An exposed phenylalanine on a helix marked this site on the ADF-H domain of zebrafish twinfilin-2. Beside it lay a patch of β-sheet bordered by charged side chains. The binder was a nanobody.

Target: LVLVVTEELREFLARARNGTGRLIQVLIRDEQLVLGAYREPRHSWDKDYDPVLLPLLDPLEPCYILYRLDSKNAQGYEWLFISWSPDQSPVRQKMLYAATRATVKKEFGGGHVKDEMFGTVEEDICLQGYLRHIT

Starting nanobody: ELQLVESGGGLVQAGGSLTVSCAASGDISKILQMGWSRQAPGKERELVAEITRYGNINYADTVKGRFTISRDNAKNTLYLQMNSLKPEDTAMYYCAALVFEGEDLKKHWGQGTQVTVSG

Predicted structure:
């Protein structure tokens, strides 16, 4: 099933990708993409990473995270697109998030995404996990 | 223009309960998220609880199981039910609404309501 992206979420993502927010969480609720959480920056991208990201990870539920790095490309700030898919979450949710991932990236704008990550445990997508990924 | 007015703060004994309220008025259609933050003297303001317009709720670990956030859409009022209060819950409690200012999402803050928990 292809989830329909509401105009409200589309407009939110289009505006937020150009801003200075640190983190956008996107969830699927009742087969609809919705805002889960939004976080402002406190410090540099690396100091914010674990304290801002890890508390939002639910061991029983998948989510998408768009995490703003401080670096820029021609499109503006560079963002990390993270898919959280914990093993203990329901299989139907894991499949739905896997199938919808490309839609979220497209609606946010692939040119704003520097890198993509996937994780089933915190070690996969925490700061050290990201640093291993880019090495 | 968006306005947020908190009420319901006061003095309460440890172990007691209190509900604080936040009435929203003005341009409320732009609000994406509302929440409560608190600030004790000499400390940074910290998030206590938040609810998105889609119903997603987050709590700080220090209040999980004791506090409940809710909203009444007919009254445009956000509530925080605080149970099993402790002296460390003493703080100024601020209502916040998340709205766009330009391309940034920014929190618009109320003036706060004082909650004091005594032993």
């Amino acid at each position: 099933l292809v989830l329909v992206v509401t105009e409200e979420l589309r407009e939110f993502l289009a505006r937020a990708r150009n801003g200075t927010g640190r983190l956008i969480q996107v969830l699927i609720r009742d087969e609809q993409l919705v805002l889960g959480a939004y976080r402002e920056p406190r410090h540099s991208w690396d100091k914010d990473y674990d304290p801002v990201l890890l508390p939002l990870l639910d061991p029983l539920e998948p989510c998408y995270i768009l995490y703003r790095l401080d670096s820029k490309n021609a499109q503006g700030y560079e963002w990390l697109f993270i898919s959280w898919s914990p093993d203990q979450s329901p299989v139907r949710q894991k499949m739905l998030y896997a199938a919808t991932r490309a839609t979220v990236k497209k609606e946010f704008g692939g040119g704003h995404v520097k890198d993509e990550m996937f994780g089933t445990v915190e070690e996969d997508i925490c700061l050290q996990g990201y640093l291993r990924h880019i090495t | 223009e968006l306005q947020l007015v908190e009420s319901g703060g006061g003095l309460v004994q440890a172990g007691g309960s209190l509900t604080v309220s936040c009435a929203a008025s003005g341009d409320i259609s732009k609000i994406l998220q509302m929440g409560w933050s608190r600030q004790a003297p000499g400390k940074e303001r910290e998030l206590v609880a938040e609810i998105t317009r889609y119903g997603n709720i987050n709590y700080a670990d220090t209040v999980k199981g004791r506090f409940t956030i809710s909203r009444d859409n007919a009254k445009n009022t956000l509530y925080l039910q605080m149970n099993s209060l402790k002296p460390e819950d003493t703080a100024m409690y601020y209502c916040a609404a998340l709205v766009f200012e330009g391309e940034d999402l920014k929190k618009h803050w109320g003036q706060g309501t004082q909650v004091t928990v005594s032993g």

All structures and binding outcomes here were computed, and none was checked by experiment. Numbering runs sequentially along each chain, with no antibody scheme.

## Design 1: F100Q/E103Q/L105N

The F100Q/E103Q/L105N variant's predicted affinity was lower than the starting nanobody's. In CDR3, F100 and L105 had both rested against that phenylalanine, target F12. Q100 left it, N105 kept it but lost target Y38, and position 103 stayed peripheral. The pose shifted, costing CDR2 contacts. New hydrogen bonds apparently could not replace hydrophobic cover of the two rings.

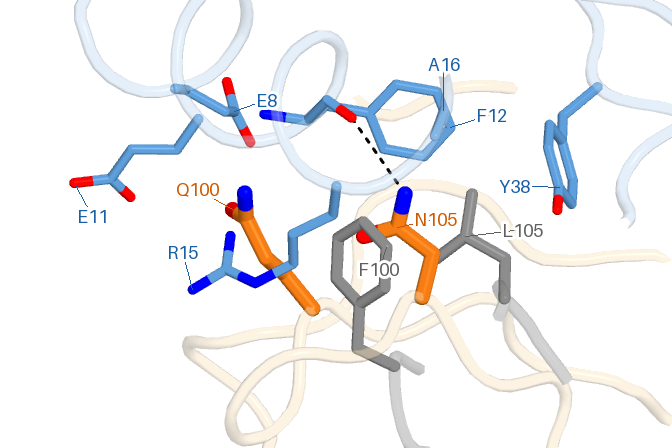
L105N and F100Q near target F12, R15 and Y38, with old side chains gray, new ones orange and target residues blue. Throughout, dashed lines are the polar contacts of just the one model drawn; the text counts only contacts that most of the models share.

## Design 2: Q33I/Y54F/G102Q

The Q33I/Y54F/G102Q form was predicted to grip more tightly and became the best design so far. In CDR1, Q33 had only grazed the target, whereas I33 settled against target L35, a plausible hydrophobic gain. In CDR2, F54 kept target V34 and L35 and added E8. Position 102 retained its backbone hydrogen bond to target R15. No swap could be credited alone.

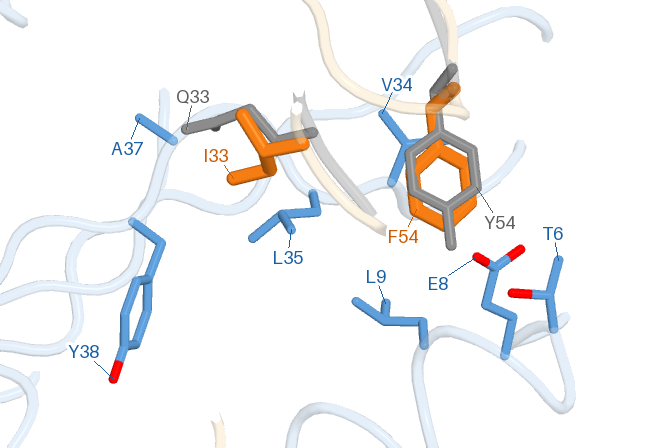
Y54F and Q33I near target E8, V34 and L35.

## Design 3: I33R/T52M/L98W

The short version for I33R/T52M/L98W: far worse predicted binding. I33 had lain against target L35 and L98 against target Y38, while T52 skimmed the strand. The variant had no reliable pose, so crowding by three larger side chains was only a guess.

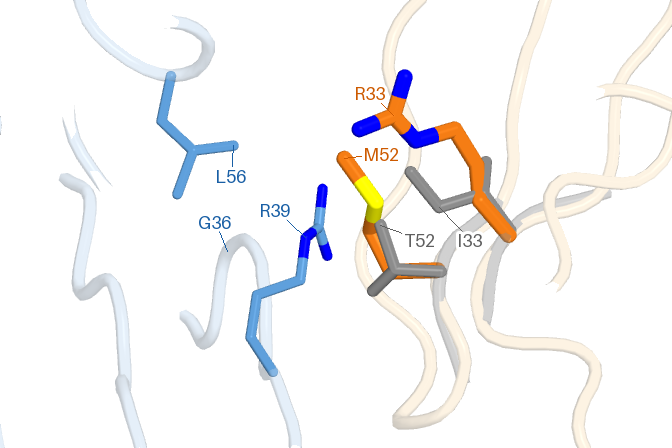
I33R and T52M near target G36, R39 and L56, with the old binder laid onto the new pose.

## Design 4: L32K/N56W/K107N

Per the model, binding after L32K/N56W/K107N fell below design 2. K32 formed a salt bridge with target E8, and N107 a hydrogen bond with target E40. W56 lay over target G36 and A37 but gave up asparagine's hydrogen bonds to R29 and the G36 backbone. Binder N58 also lost its bond to that backbone, suggesting that the bulky indole disturbed CDR2.

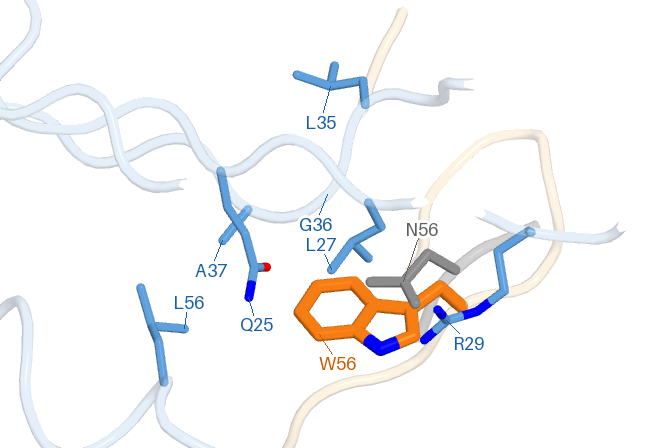
N56W near target R29, G36 and A37.

## Design 5: I33T/T52Y/F54M

The computed affinity of I33T/T52Y/F54M was far below that of design 2. The swaps replaced two hydrophobic partners of target L35 and put a large ring beside the strand. Either change might have hurt, but the nanobody could not be placed with confidence.

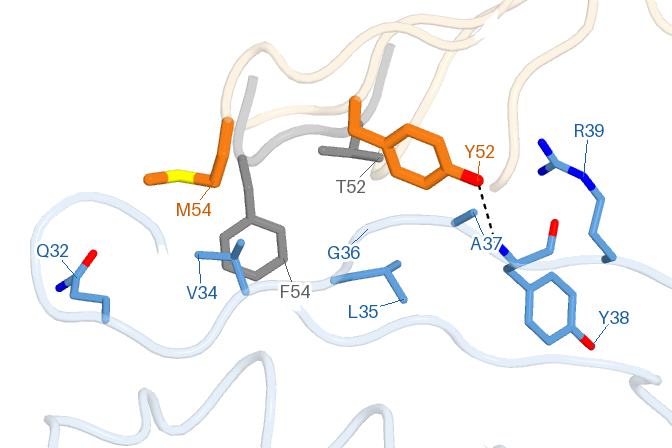
T52Y and F54M near target V34, L35 and G36.

## Design 6: N56V/K107Y

With N56V/K107Y, the modelled grip was far tighter, and this replaced design 2 as the best design so far. V56 traded asparagine's hydrogen bonds for nonpolar contact with target L27 while staying against G36. Y107 leaned on target E40, which lysine had hardly reached. A compact hydrophobe probably suited the flat surface over the glycine, though either swap could have driven the gain.

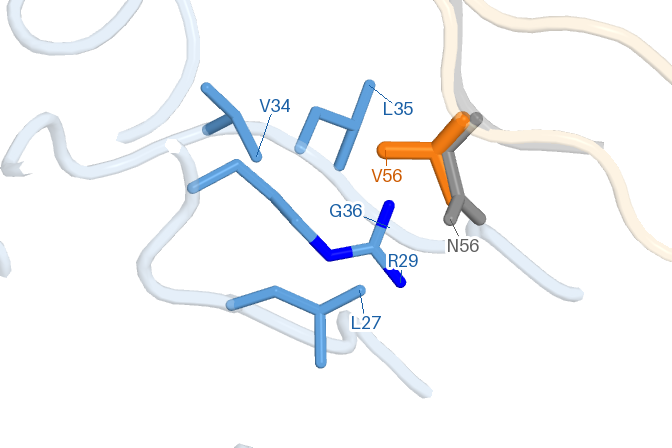
N56V near target L27, R29 and G36.

## Design 7: F54Y/Q102G

For F54Y/Q102G, the prediction was essentially no change, so design 6 stayed. Y54 gained a hydrogen bond to target E8 but lost L9, and binder T52 lost its bond to the target L35 backbone. G102 still bonded to target R15 through its main chain, which needs no side chain.

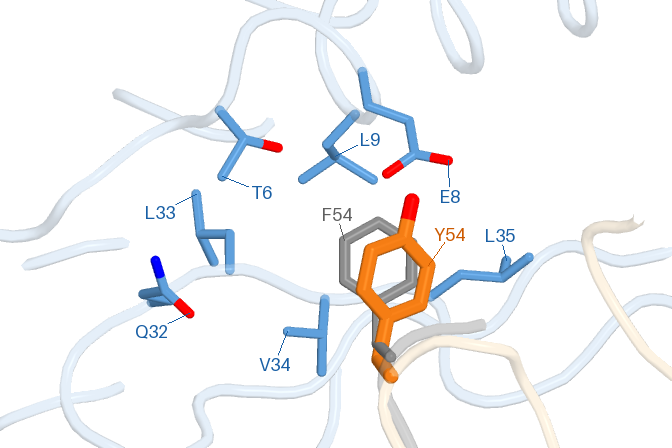
F54Y near target E8, L9, V34 and L35.

## Design 8: I33L/F54G/V56I

Modelled binding after I33L/F54G/V56I moved neither up nor down, and design 6 was kept. L33 only brushed target L35, and G54 lost all the ring's steady contacts. I56 spread onto target R29 and V34. Either that compensated, or the ring mattered less than its contacts implied.

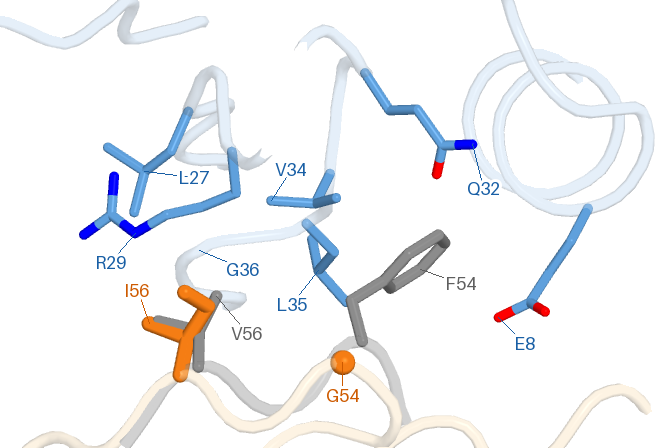
V56I and F54G near target L27, R29, V34 and G36.

## Design 9: I33L/F100W/Q102E

The I33L/F100W/Q102E variant had lower predicted affinity than design 6. W100 kept target F12 and R15 but exchanged E11 for A16, and E102 kept the backbone bond to R15. Both L33 and binder F54 lost target L35. That loss, or the larger ring's fit, may have outweighed a new salt bridge from binder E103 to R15.

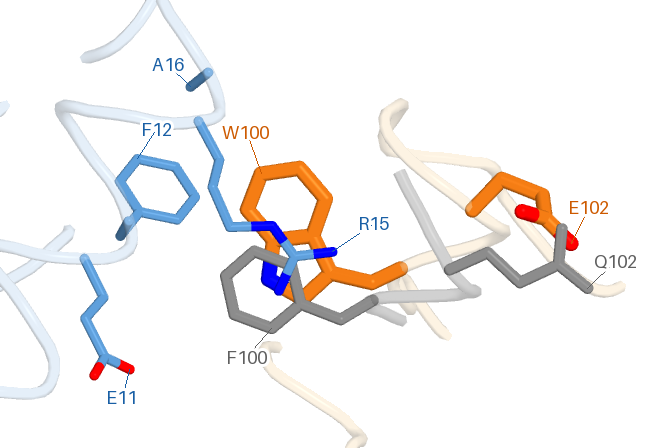
F100W and Q102E near target E11, F12, R15 and A16.

## Design 10: E50W/F54V/L105M

The E50W/F54V/L105M form was predicted to hold far less tightly than design 6, and no dependable pose emerged. E50 had paired with target R39, F54 had covered V34 and L35, and L105 had touched F12, A16 and Y38. Tryptophan cannot form the salt bridge, making it a reasonable but unproven suspect.

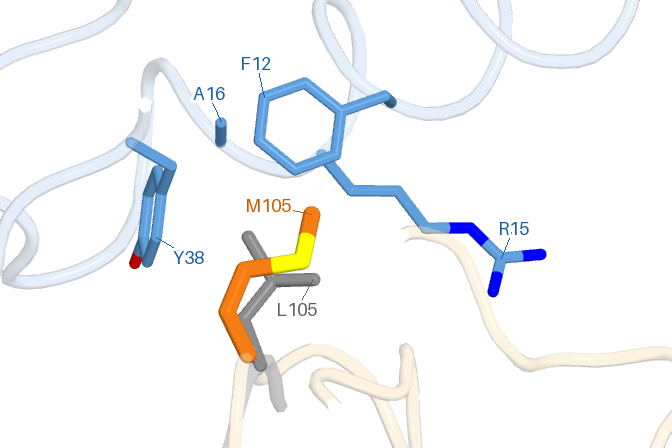
L105M near target F12, R15, A16 and Y38.

## Design 11: F54V/N58E

In short, F54V/N58E left expected binding about level with design 6, which stayed. Of the ring's target partners, V54 kept only V34. E58 exchanged a hydrogen bond to the target G36 backbone for contact with target L56. Binder E101 gained a salt bridge to target R15 but approached the like-charged E11, so gains and losses may have cancelled.

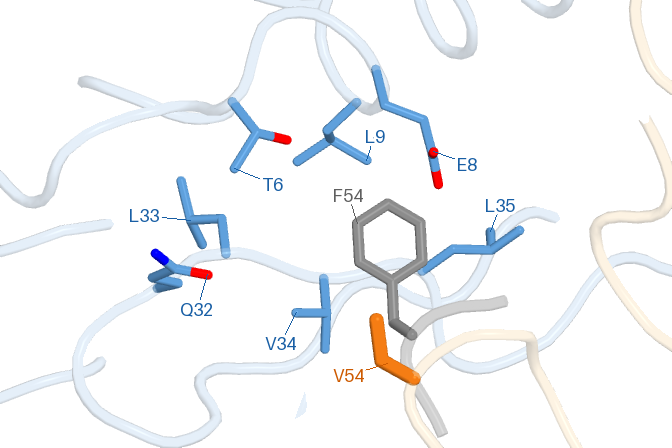
F54V near target E8, V34 and L35.

## Design 12: F54V/V56M

Per the model, binding after F54V/V56M probably slipped relative to design 6. V54 again kept only target V34. M56 reached target R29 but left G36, and binder T52 and N58 lost their hydrogen bonds to the strand's backbone. Since F54V had been tolerated in design 11, the long methionine seemed the likelier cause.

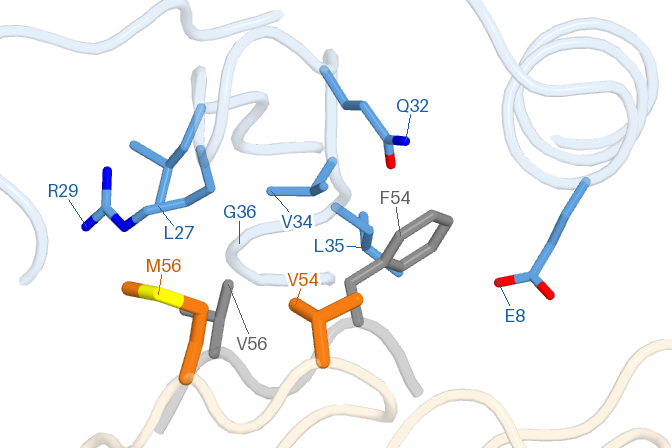
F54V and V56M near target L27, R29, V34 and G36.

## Design 13: F54A/E103P/D104G

Predicted affinity for F54A/E103P/D104G was higher than for design 6, making it the best design so far. A54 retained only target V34. Neither acidic residue had made steady contact, but now P103 grazed target R15 and the G104 backbone hydrogen-bonded to it. Binder L105 also reached R15, while L32 and F100 met target E8. Proline and glycine may have reshaped CDR3 to fit the helix, though no swap was tested alone.

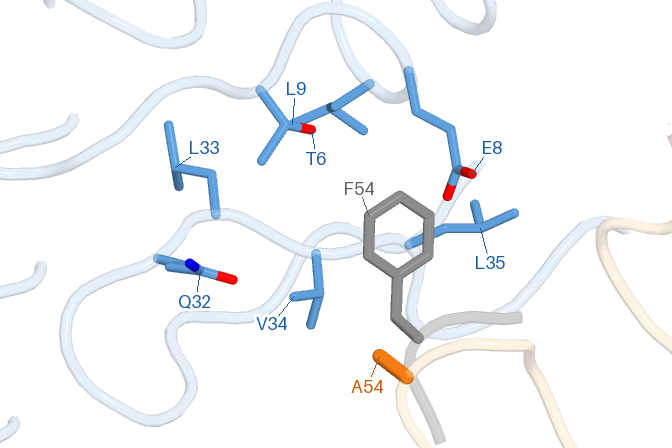
F54A near target E8, V34 and L35.

## Design 14: V56I/Q102G/Y107W

The V56I/Q102G/Y107W form was computed to grip about as tightly as design 13 and was not carried forward. I56 added target R29 and V34, and the G102 backbone bonded to target R15. W107 gained a hydrogen bond to target E40 but lost Y38, and binder R45 lost its backbone bond to target R42. The trade appeared even.

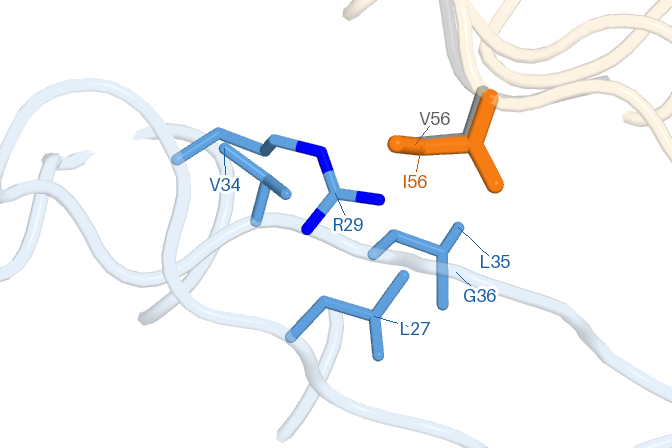
V56I near target L27, R29, V34 and G36.

## What the target favored

Design 13 was best overall, with a confidently modelled interface and far better predicted binding than the start. It carried Q33I/Y54A/N56V/G102Q/E103P/D104G/K107Y.

Final nanobody: ELQLVESGGGLVQAGGSLTVSCAASGDISKILIMGWSRQAPGKERELVAEITRAGVINYADTVKGRFTISRDNAKNTLYLQMNSLKPEDTAMYYCAALVFEQPGLKYHWGQGTQVTVSG

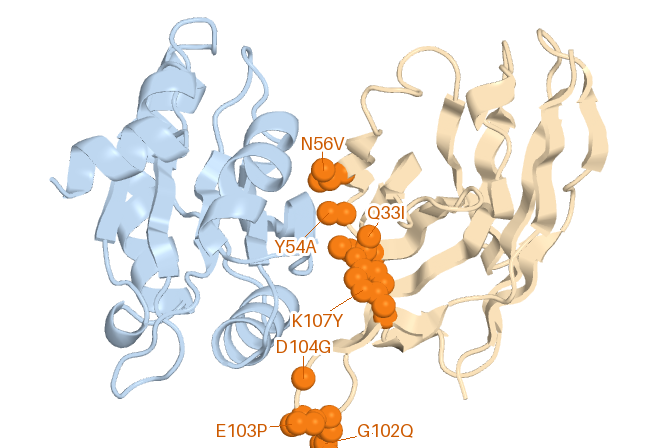
The final complex, with the target pale blue, the binder pale orange and side chains that differ from the start as orange spheres.

The predictions favored hydrophobic cover of target F12 and Y38 by binder L32, L98, F100 and L105, with an aromatic at 107 beside target E40. Along the strands, they favored isoleucine at binder 33 and valine or isoleucine at 56, while 54 needed no ring. Around this core, the CDR3 backbone bonded to target R15, and binder E44, E50 and R53 paired with target R42, R39 and E8, respectively.

Swaps came in groups, so the cautions were tentative. Predicted binding suffered in designs with polar residues at binder 100 and 105, tryptophan at 50, 98 or 100, arginine or threonine at 33, or long or bulky side chains at 52 or 56.